# A nanobody on the helices and loops of a Trp repressor family protein

The surface this nanobody covered was a patch of helices and short loops on a Trp operon repressor family protein from Bacillaceae. It offered a mixture of nonpolar side chains, exposed backbone and charged groups, many of them basic.

Target sequence: MMCCTKNKSFFEFSSEWGIYVDKKQANREQLFQAVLSLQTLEECIDFLTDLCTVQELAALEQRMEVARLLMNGHTYEMIEAETNARSTTISRVRKCLAKEQSGFQLAFDRLQKAERSQAH

Starting nanobody: QVQLQESGGGLVQPGGSLRLSCAASGRTISEFIVSWFRQAPGKEREFVATAFLVDGETFYADSVQGRFTVSRDNAKNTVYLQMNSLKPEDTAVYYCAIWGFFSDSSSTRYWGQGTQVTVSS

Modelled complex:
Amino acid sequence: MMCCTKNKSFFEFSSEWGIYVDKKQANREQLFQAVLSLQTLEECIDFLTDLCTVQELAALEQRMEVARLLMNGHTYEMIEAETNARSTTISRVRKCLAKEQSGFQLAFDRLQKAERSQAH
Amino acid sequence: QVQLQESGGGLVQPGGSLRLSCAASGRTISEFIVSWFRQAPGKEREFVATAFLVDGETFYADSVQGRFTVSRDNAKNTVYLQMNSLKPEDTAVYYCAIWGFFSDSSSTRYWGQGTQVTVSS
């Protein structure tokens, strides 16, 4: 049995990293943990503008607005006219909103609650 | 404020049918998102179906696809869940929920009180 804790730690660390977590899952978790660590709007803007191309960020913003309009009772046609989103984008966001644990639902509920608390 | 009241639950044999109603009061629901959820004893609440009432598009959980159908009657401000080919595993309390932005509330979702559906021999 090898007793080189420093060097064994490197090999065991590599082995432990490969135990059951594939590389794709580890990369995904790293991204989400980075997002979770952000504490201010400025930090979010800095991180996302570094991470995304201008087009990628615009697409995220568009999907968020599509979700907001769907929650506000807008029709497919109205959303397309207001956002210029493609039909596949609107359909995808609608599918996300349909499910109980939608991330859009969670985010908008928290934003709505925060906004109304600040109003009074 | 919106209030939701489910009805139409009951005891039914396997293979039978029931139609649940979710009647809304306090606000017209024709532009909101209405969902059905269910919770069996000892289990977490699970999604069943959703309707976007503005245009009628519907979505179903895989477990009920093809057996359950959402419909609505705007004149009665009511959404229905038609449940066909019922199985013992459909036994649960069924809840309707409406969500969207409500100008007089910080909440984005309201729940009904639930109605019991029991599928048993």

Numbering runs sequentially along each chain rather than following an antibody scheme. All structures and changes in binding were computed, and none was confirmed by measurement. Each round made one or more replacements in the working design, the best nanobody up to that point.

## CDR1 and CDR3 beside the target's Gly73 and Arg116

In round 1, binding under E31V + S103P was predicted to be preserved. The binder's Val31, in CDR1, only grazed the target's Gly73, as glutamate had. In CDR3, Pro103 kept the backbone hydrogen bond that serine had made to the target's Arg116, a contact that needed no particular side chain. The starting nanobody remained the working design.

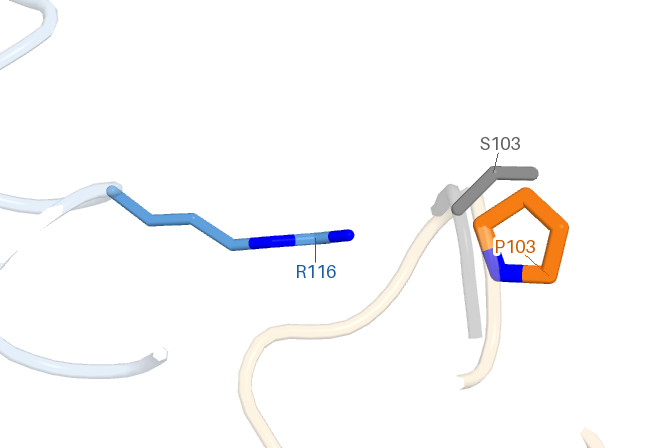
S103P near the target's Arg116, with the old side chain in gray, the new one in orange and target residues in blue. Only one of the repeated predictions is pictured each time, with dashes for its possible hydrogen bonds; the text follows the consensus of the predictions, so the two can differ.

Round 2 set E31G + D104G against the working design, and its modelled binding was superior. The binder's Gly31 brushed the target's Asn72 as well as Gly73, position 104 stayed barely in reach of the target's Arg116, and the binder's Ser103 lost its backbone bond to that arginine. These contacts did not explain the gain. Both replacements were carried forward.

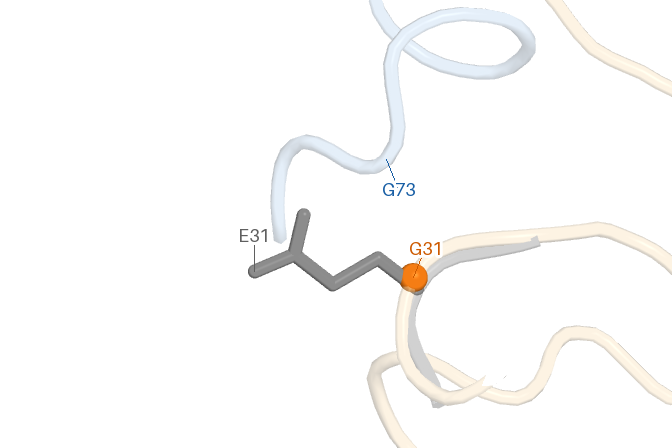
E31G beside the target's Gly73.

In round 3, G31L + T108H appeared to hurt predicted binding badly. The binder's Thr108, in CDR3, had rested against the target's Met71, Asp109 and Gln112, hydrogen bonding to Asp109 through both side chain and backbone. The variant could not be placed reliably on the target. Both replacements added bulk, and either could have been responsible.

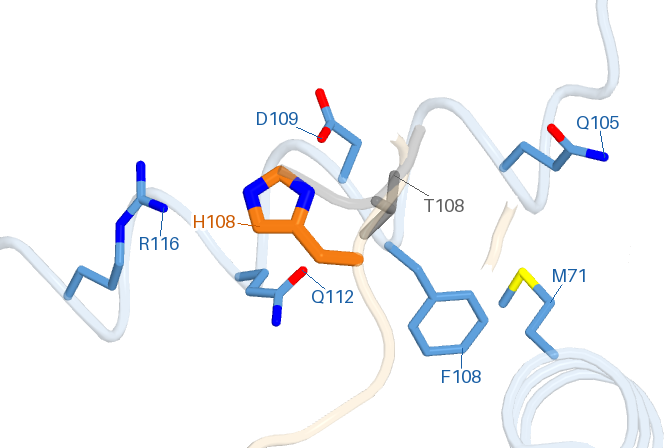
T108H among the target's Met71, Gln105, Phe108, Asp109, Gln112 and Arg116.

## CDR2 and the flanking loops around Arg94 and Met71

Versus the working design, round 4's V54A + F59L was predicted to bind better. In CDR2, Val54 had lain across the target's Gly73, His74 and Thr75, whereas alanine touched only Gly73. The binder's Leu59 kept phenylalanine's packing on the target's Arg94 and Lys95 but gave up Ala98.

Nearby, the binder's Asp55 settled against the target's Thr75 and its framework Phe37 against the target's Lys99, although its Thr50 lost a hydrogen bond and its Glu57 a salt bridge. Smaller side chains may have let the loop sit more comfortably. The pair joined the working design.

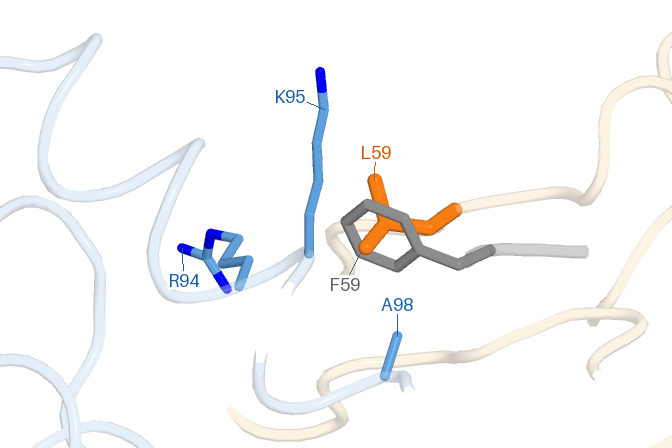
F59L against the target's Arg94, Lys95 and Ala98.

In round 5, binding under I33N + T108S was predicted to be severely impaired. Ile33 in CDR1 had packed on the target's Met71, while asparagine merely skimmed the target's Leu70. The binder's Ser108 preserved the hydrogen bonds to the target's Asp109 but, lacking threonine's methyl group, lost the packing there and on Met71. Both replacements thus withdrew nonpolar cover from the same methionine, a plausible cost that could not be divided between them.

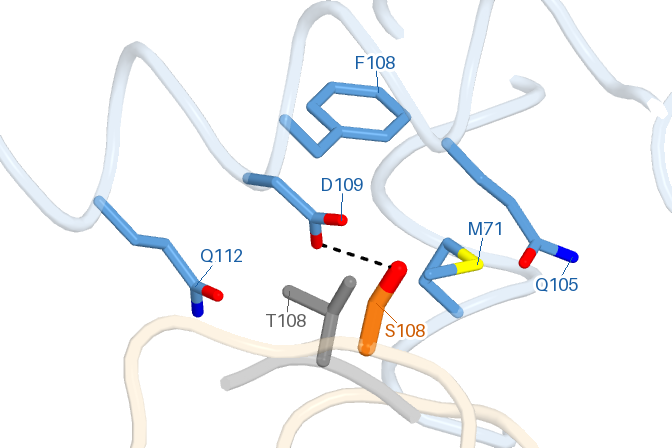
T108S with the target's Met71, Gln105, Phe108, Asp109 and Gln112.

Round 6 compared T50I + G104L with the working design and found its computed binding far inferior. Ile50 in CDR2 packed on the target's Ala98 just as threonine had, and the binder's Leu104 made no lasting contact. CDR3 loosened: its Ser105, Ser106 and Thr108 lost contacts with the target's Gln112, Lys113 and Met71, respectively. Which replacement disturbed the loop was unclear.

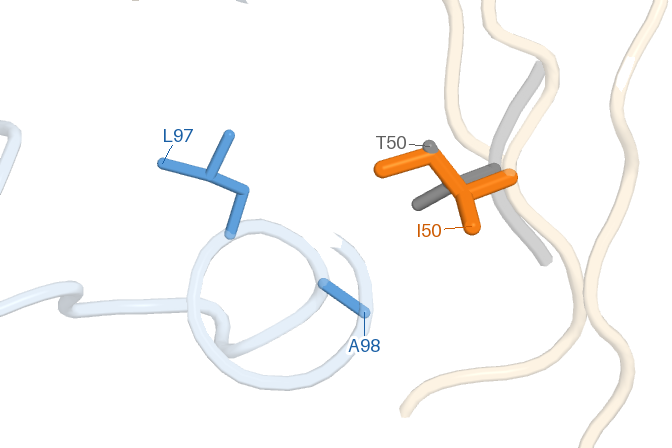
T50I next to the target's Leu97 and Ala98.

## The patch at the target's Leu97 and Ala98

Round 7's S35F seemed, in the prediction, to hurt binding. The binder's small Ser35, in CDR1, had hardly reached the target's Ala98, and phenylalanine packed on both Leu97 and Ala98. Yet CDR3 lost the same contacts as in round 6. The ring may have acted as a wedge, gaining local packing at the expense of the wider fit.

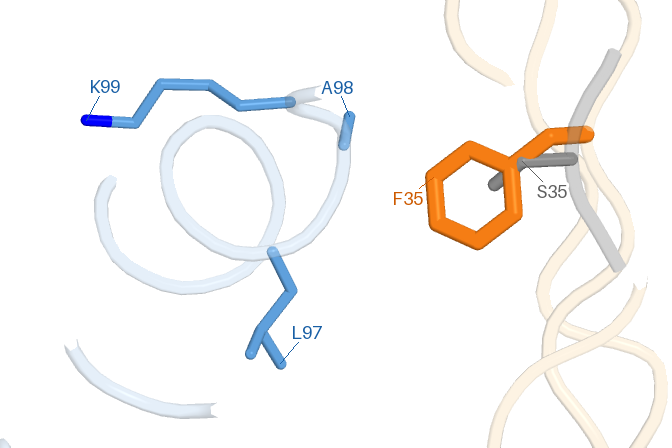
S35F facing the target's Leu97, Ala98 and Lys99.

Versus the working design, W99L in round 8 was expected to bind better. Trp99 in CDR3 had packed only on the target's Gln105. Leucine kept that contact and added the target's Met71 and Leu97, while the binder's Phe52 slipped off the target's Leu70. A compact, branched side chain probably nestled among these nonpolar neighbors more easily than a broad, rigid indole. W99L was carried forward.

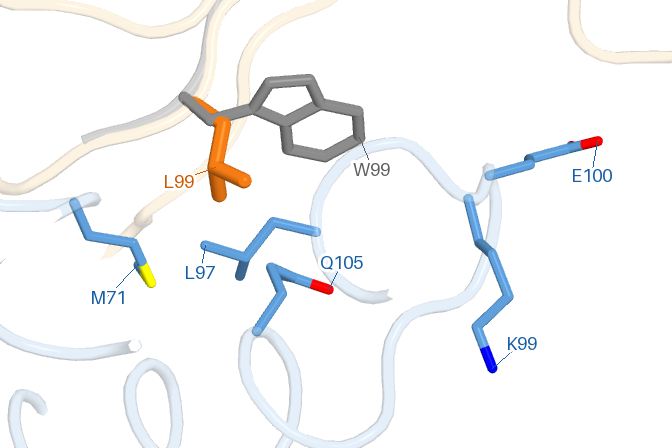
W99L among the target's Met71, Leu97, Lys99, Glu100 and Gln105.

## CDR2 between the target's Gly73 and Lys95

In round 9, binding under A54V was predicted to be strongly impaired. The binder's restored valine touched the target's Thr75 as well as Gly73, so it made more contact than alanine and still fared worse. Its branched side chain may have crowded this target loop. Tested alone, the reversal suggested that V54A had contributed to the gain in round 4.

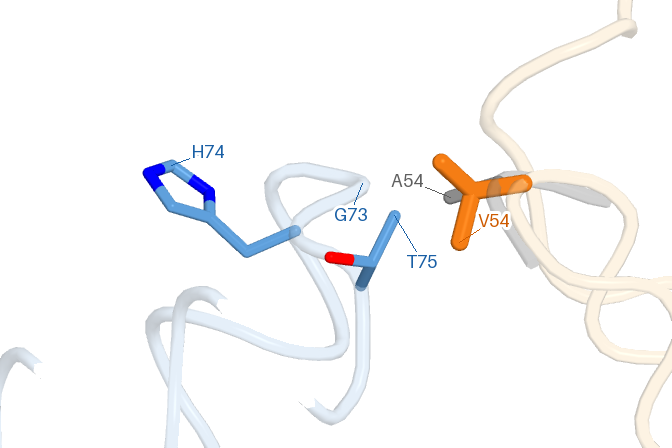
A54V against the target's Gly73, His74 and Thr75.

The A54N + T108S variant of round 10 proved far inferior to the working design in modelled binding. The binder's Asn54 traded alanine's packing on the target's Gly73 for glancing contacts with Leu70, His74, Thr75, Tyr76 and Arg94. Its Ser108 still bonded to the target's Asp109 but lost threonine's packing and a hydrogen bond to the target's Gln105. The binder's Ile33 also left Met71. With both sites altered, neither could be singled out.

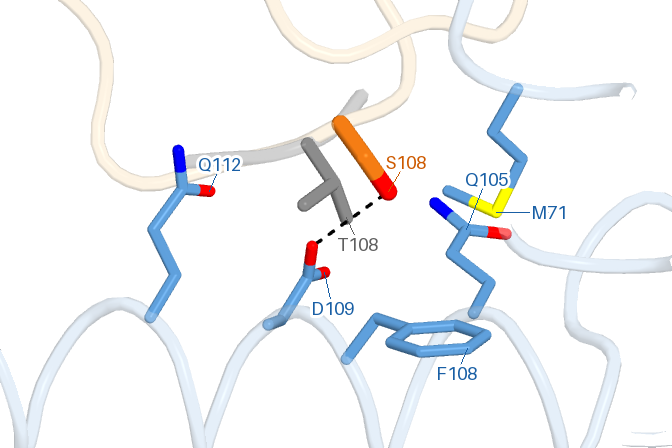
T108S beside the target's Met71, Gln105, Phe108, Asp109 and Gln112.

In round 11, L59H looked very damaging to predicted binding. The binder's Leu59 had packed on the target's Arg94 and Lys95, and histidine retained only Arg94. Arginine and lysine carry their charges on hydrocarbon stems, which likely suited leucine better than a polar ring. New contacts elsewhere, including a backbone hydrogen bond between the binder's Phe101 and the target's Met71, did not compensate.

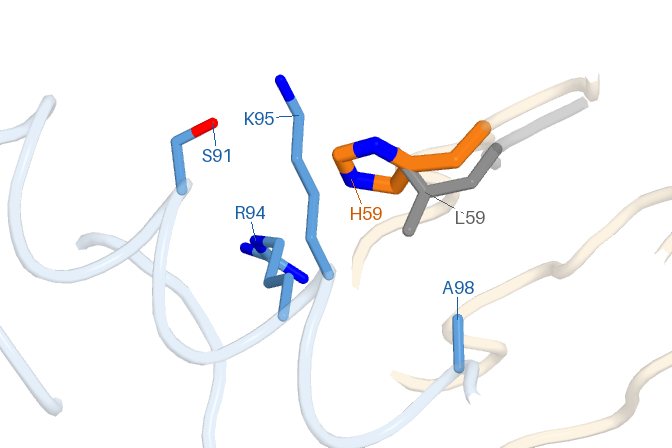
L59H near the target's Ser91, Arg94, Lys95 and Ala98.

Versus the working design, round 12's G31R + L59F was computed to bind far worse. The binder's Arg31 only brushed the target's Asn72, Gly73 and His74. Its Phe59 regained the target's Ala98, while its Phe37 lost the target's Lys99, undoing a contact gained in round 4. Added bulk at either position, or the new positive charge, might have been the cause.

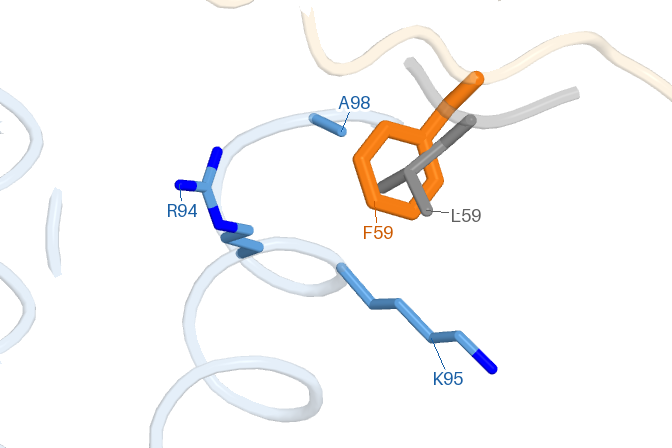
L59F against the target's Arg94, Lys95 and Ala98.

## CDR3 along the helix from Gln105 to Arg116

In round 13, binding under G104D was predicted to be preserved. Like glycine, the binder's aspartate scarcely touched the target's Arg116 and formed no salt bridge, though the binder's Ser106 now packed on that arginine. This hinted that E31G had been the useful half of round 2, although the design had changed since. Gly104 stayed.

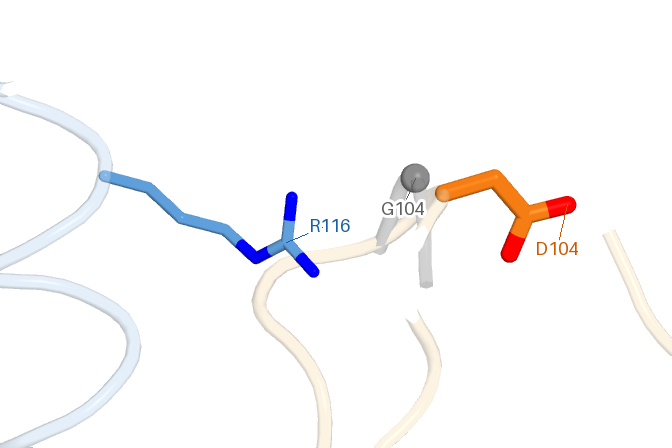
G104D near the target's Arg116.

When A54M + F101G met the working design in round 14, its predicted binding was far inferior. No dependable bound arrangement emerged. The binder's Phe101 had packed among the target's Arg68, Met71, Asn72 and Phe108, and glycine removed that ring entirely. Methionine, meanwhile, lengthened the binder's side chain facing Gly73. Either could have been enough.

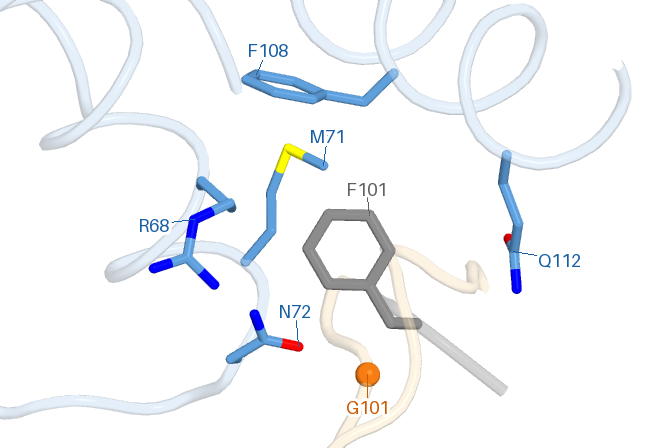
F101G with the target's Arg68, Met71, Asn72, Phe108 and Gln112.

Round 15's S35D + G104D appeared to do great harm to computed binding. Again the complex could not be modelled with confidence. Since G104D alone had been neutral in the same design, suspicion fell on S35D. It probably placed a charge near the target's nonpolar Ala98, where shedding water would be costly.

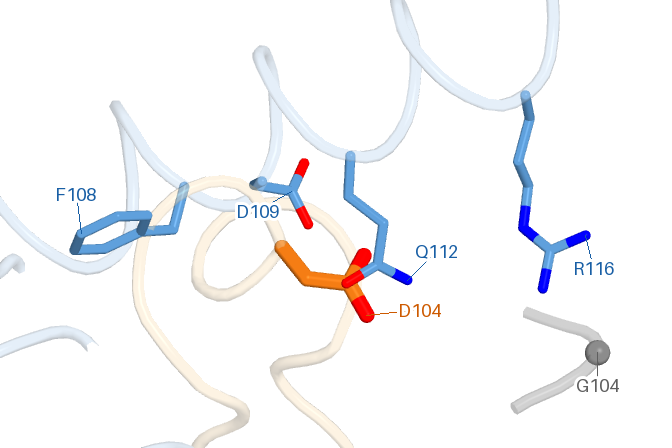
G104D, with the variant laid onto the earlier design's pose, near the target's Phe108, Asp109, Gln112 and Arg116.

Versus the working design, S105E + T108K in round 16 was predicted to bind about equally well. The binder's Glu105 lost serine's backbone bonds to the target's Gln112 and Arg116, and its Lys108 gave up threonine's packing and hydrogen bonds. Neither formed a salt bridge, despite opposite charges nearby. Gains elsewhere, such as the binder's Ile33 on the target's Leu97 and the Phe101 backbone bond to Met71, may have offset the losses. The pair was not kept.

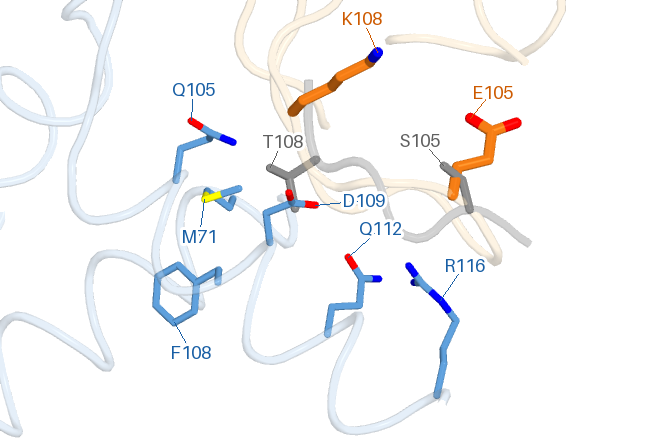
S105E + T108K along the target's Met71, Gln105, Asp109, Gln112 and Arg116.

In round 17, binding under L99Y + T108Q was predicted to be impaired. The binder's Tyr99 hydrogen bonded to the backbone of the target's Leu97 and Ala98 and still packed on Leu97 and Gln105, but lost Met71. The binder's Gln108 only grazed the target's Gln105 and Asp109. Because similar losses at position 108 had been tolerated in round 16, tyrosine was the likelier culprit, though it was not tested alone.

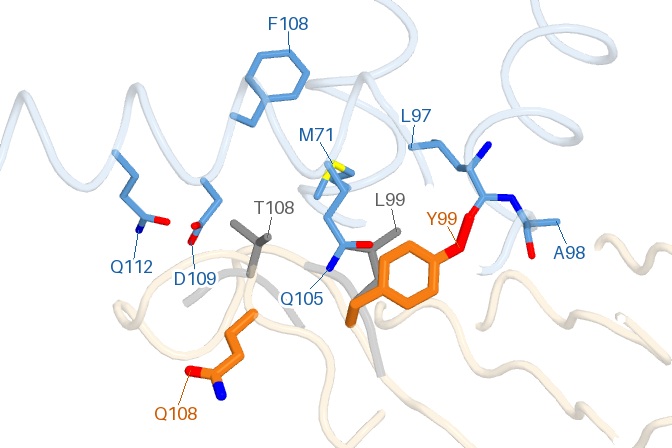
L99Y + T108Q among the target's Met71, Leu97, Ala98, Gln105 and Asp109.

## The target loop from Gly73 to Thr75

Round 18 set A54N against the working design, and its modelled binding was far inferior. The binder's asparagine exchanged packing on the target's Gly73 for a hydrogen bond to the His74 backbone. The binder's Ile33, Phe47 and Asp55 lost the target's Met71, Ala98 and Thr75, respectively. As with valine, a larger side chain seemed to unsettle the fit, and this replacement alone could have accounted for round 10.

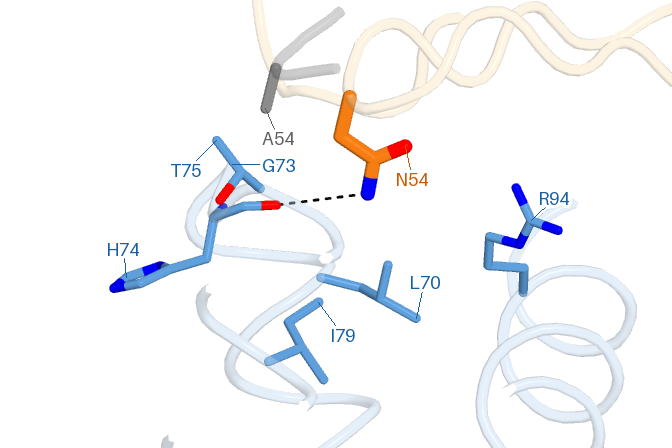
A54N beside the target's Leu70, Gly73, His74, Thr75 and Arg94.

## What the target wants from a binder

The best design overall came from round 8 and carried E31G + V54A + F59L + W99L + D104G. It was predicted to bind far better than the start, with a confidently modelled interface.

Final nanobody: QVQLQESGGGLVQPGGSLRLSCAASGRTISGFIVSWFRQAPGKEREFVATAFLADGETLYADSVQGRFTVSRDNAKNTVYLQMNSLKPEDTAVYYCAILGFFSGSSSTRYWGQGTQVTVSS

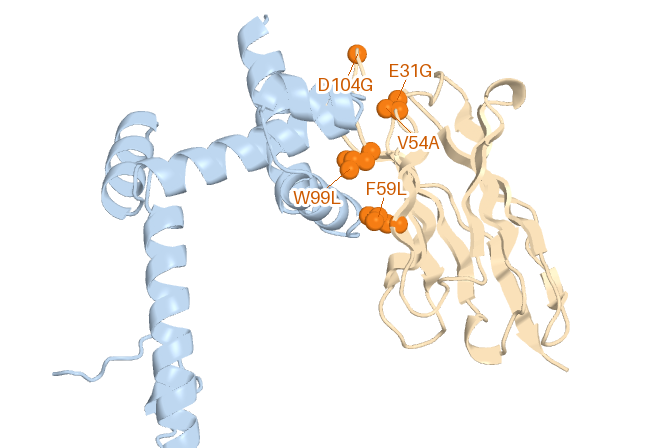
The whole final complex, with the target in pale blue, the binder in pale orange and side chains that differ from the start as orange spheres.

The predictions favored nonpolar cover for the target's Met71, supplied by the binder's Ile33, Leu99, Phe101 and Thr108. Leucine at 99 had the most direct support. Thr108 added hydrogen bonds to the target's Gln105 and Asp109, but could be replaced in one combination without predicted loss.

In CDR2, they favored alanine at 54 against the target's Gly73, and leucine at 59 along the stems of Arg94 and Lys95. The binder's Asp55 and framework Arg45 held salt bridges to the target's Arg94 and Glu100, respectively, though neither was varied. Glycine at binder position 31 appeared helpful, while 104 accepted glycine or aspartate.

The predictions argued against enlarging the binder's Ala54, putting histidine at 59, or replacing Ser35 with a ring or an acid. Extra contacts often came with a poorer computed result, and the side chains favored on this surface were mostly compact ones that appeared to leave their neighbors well seated.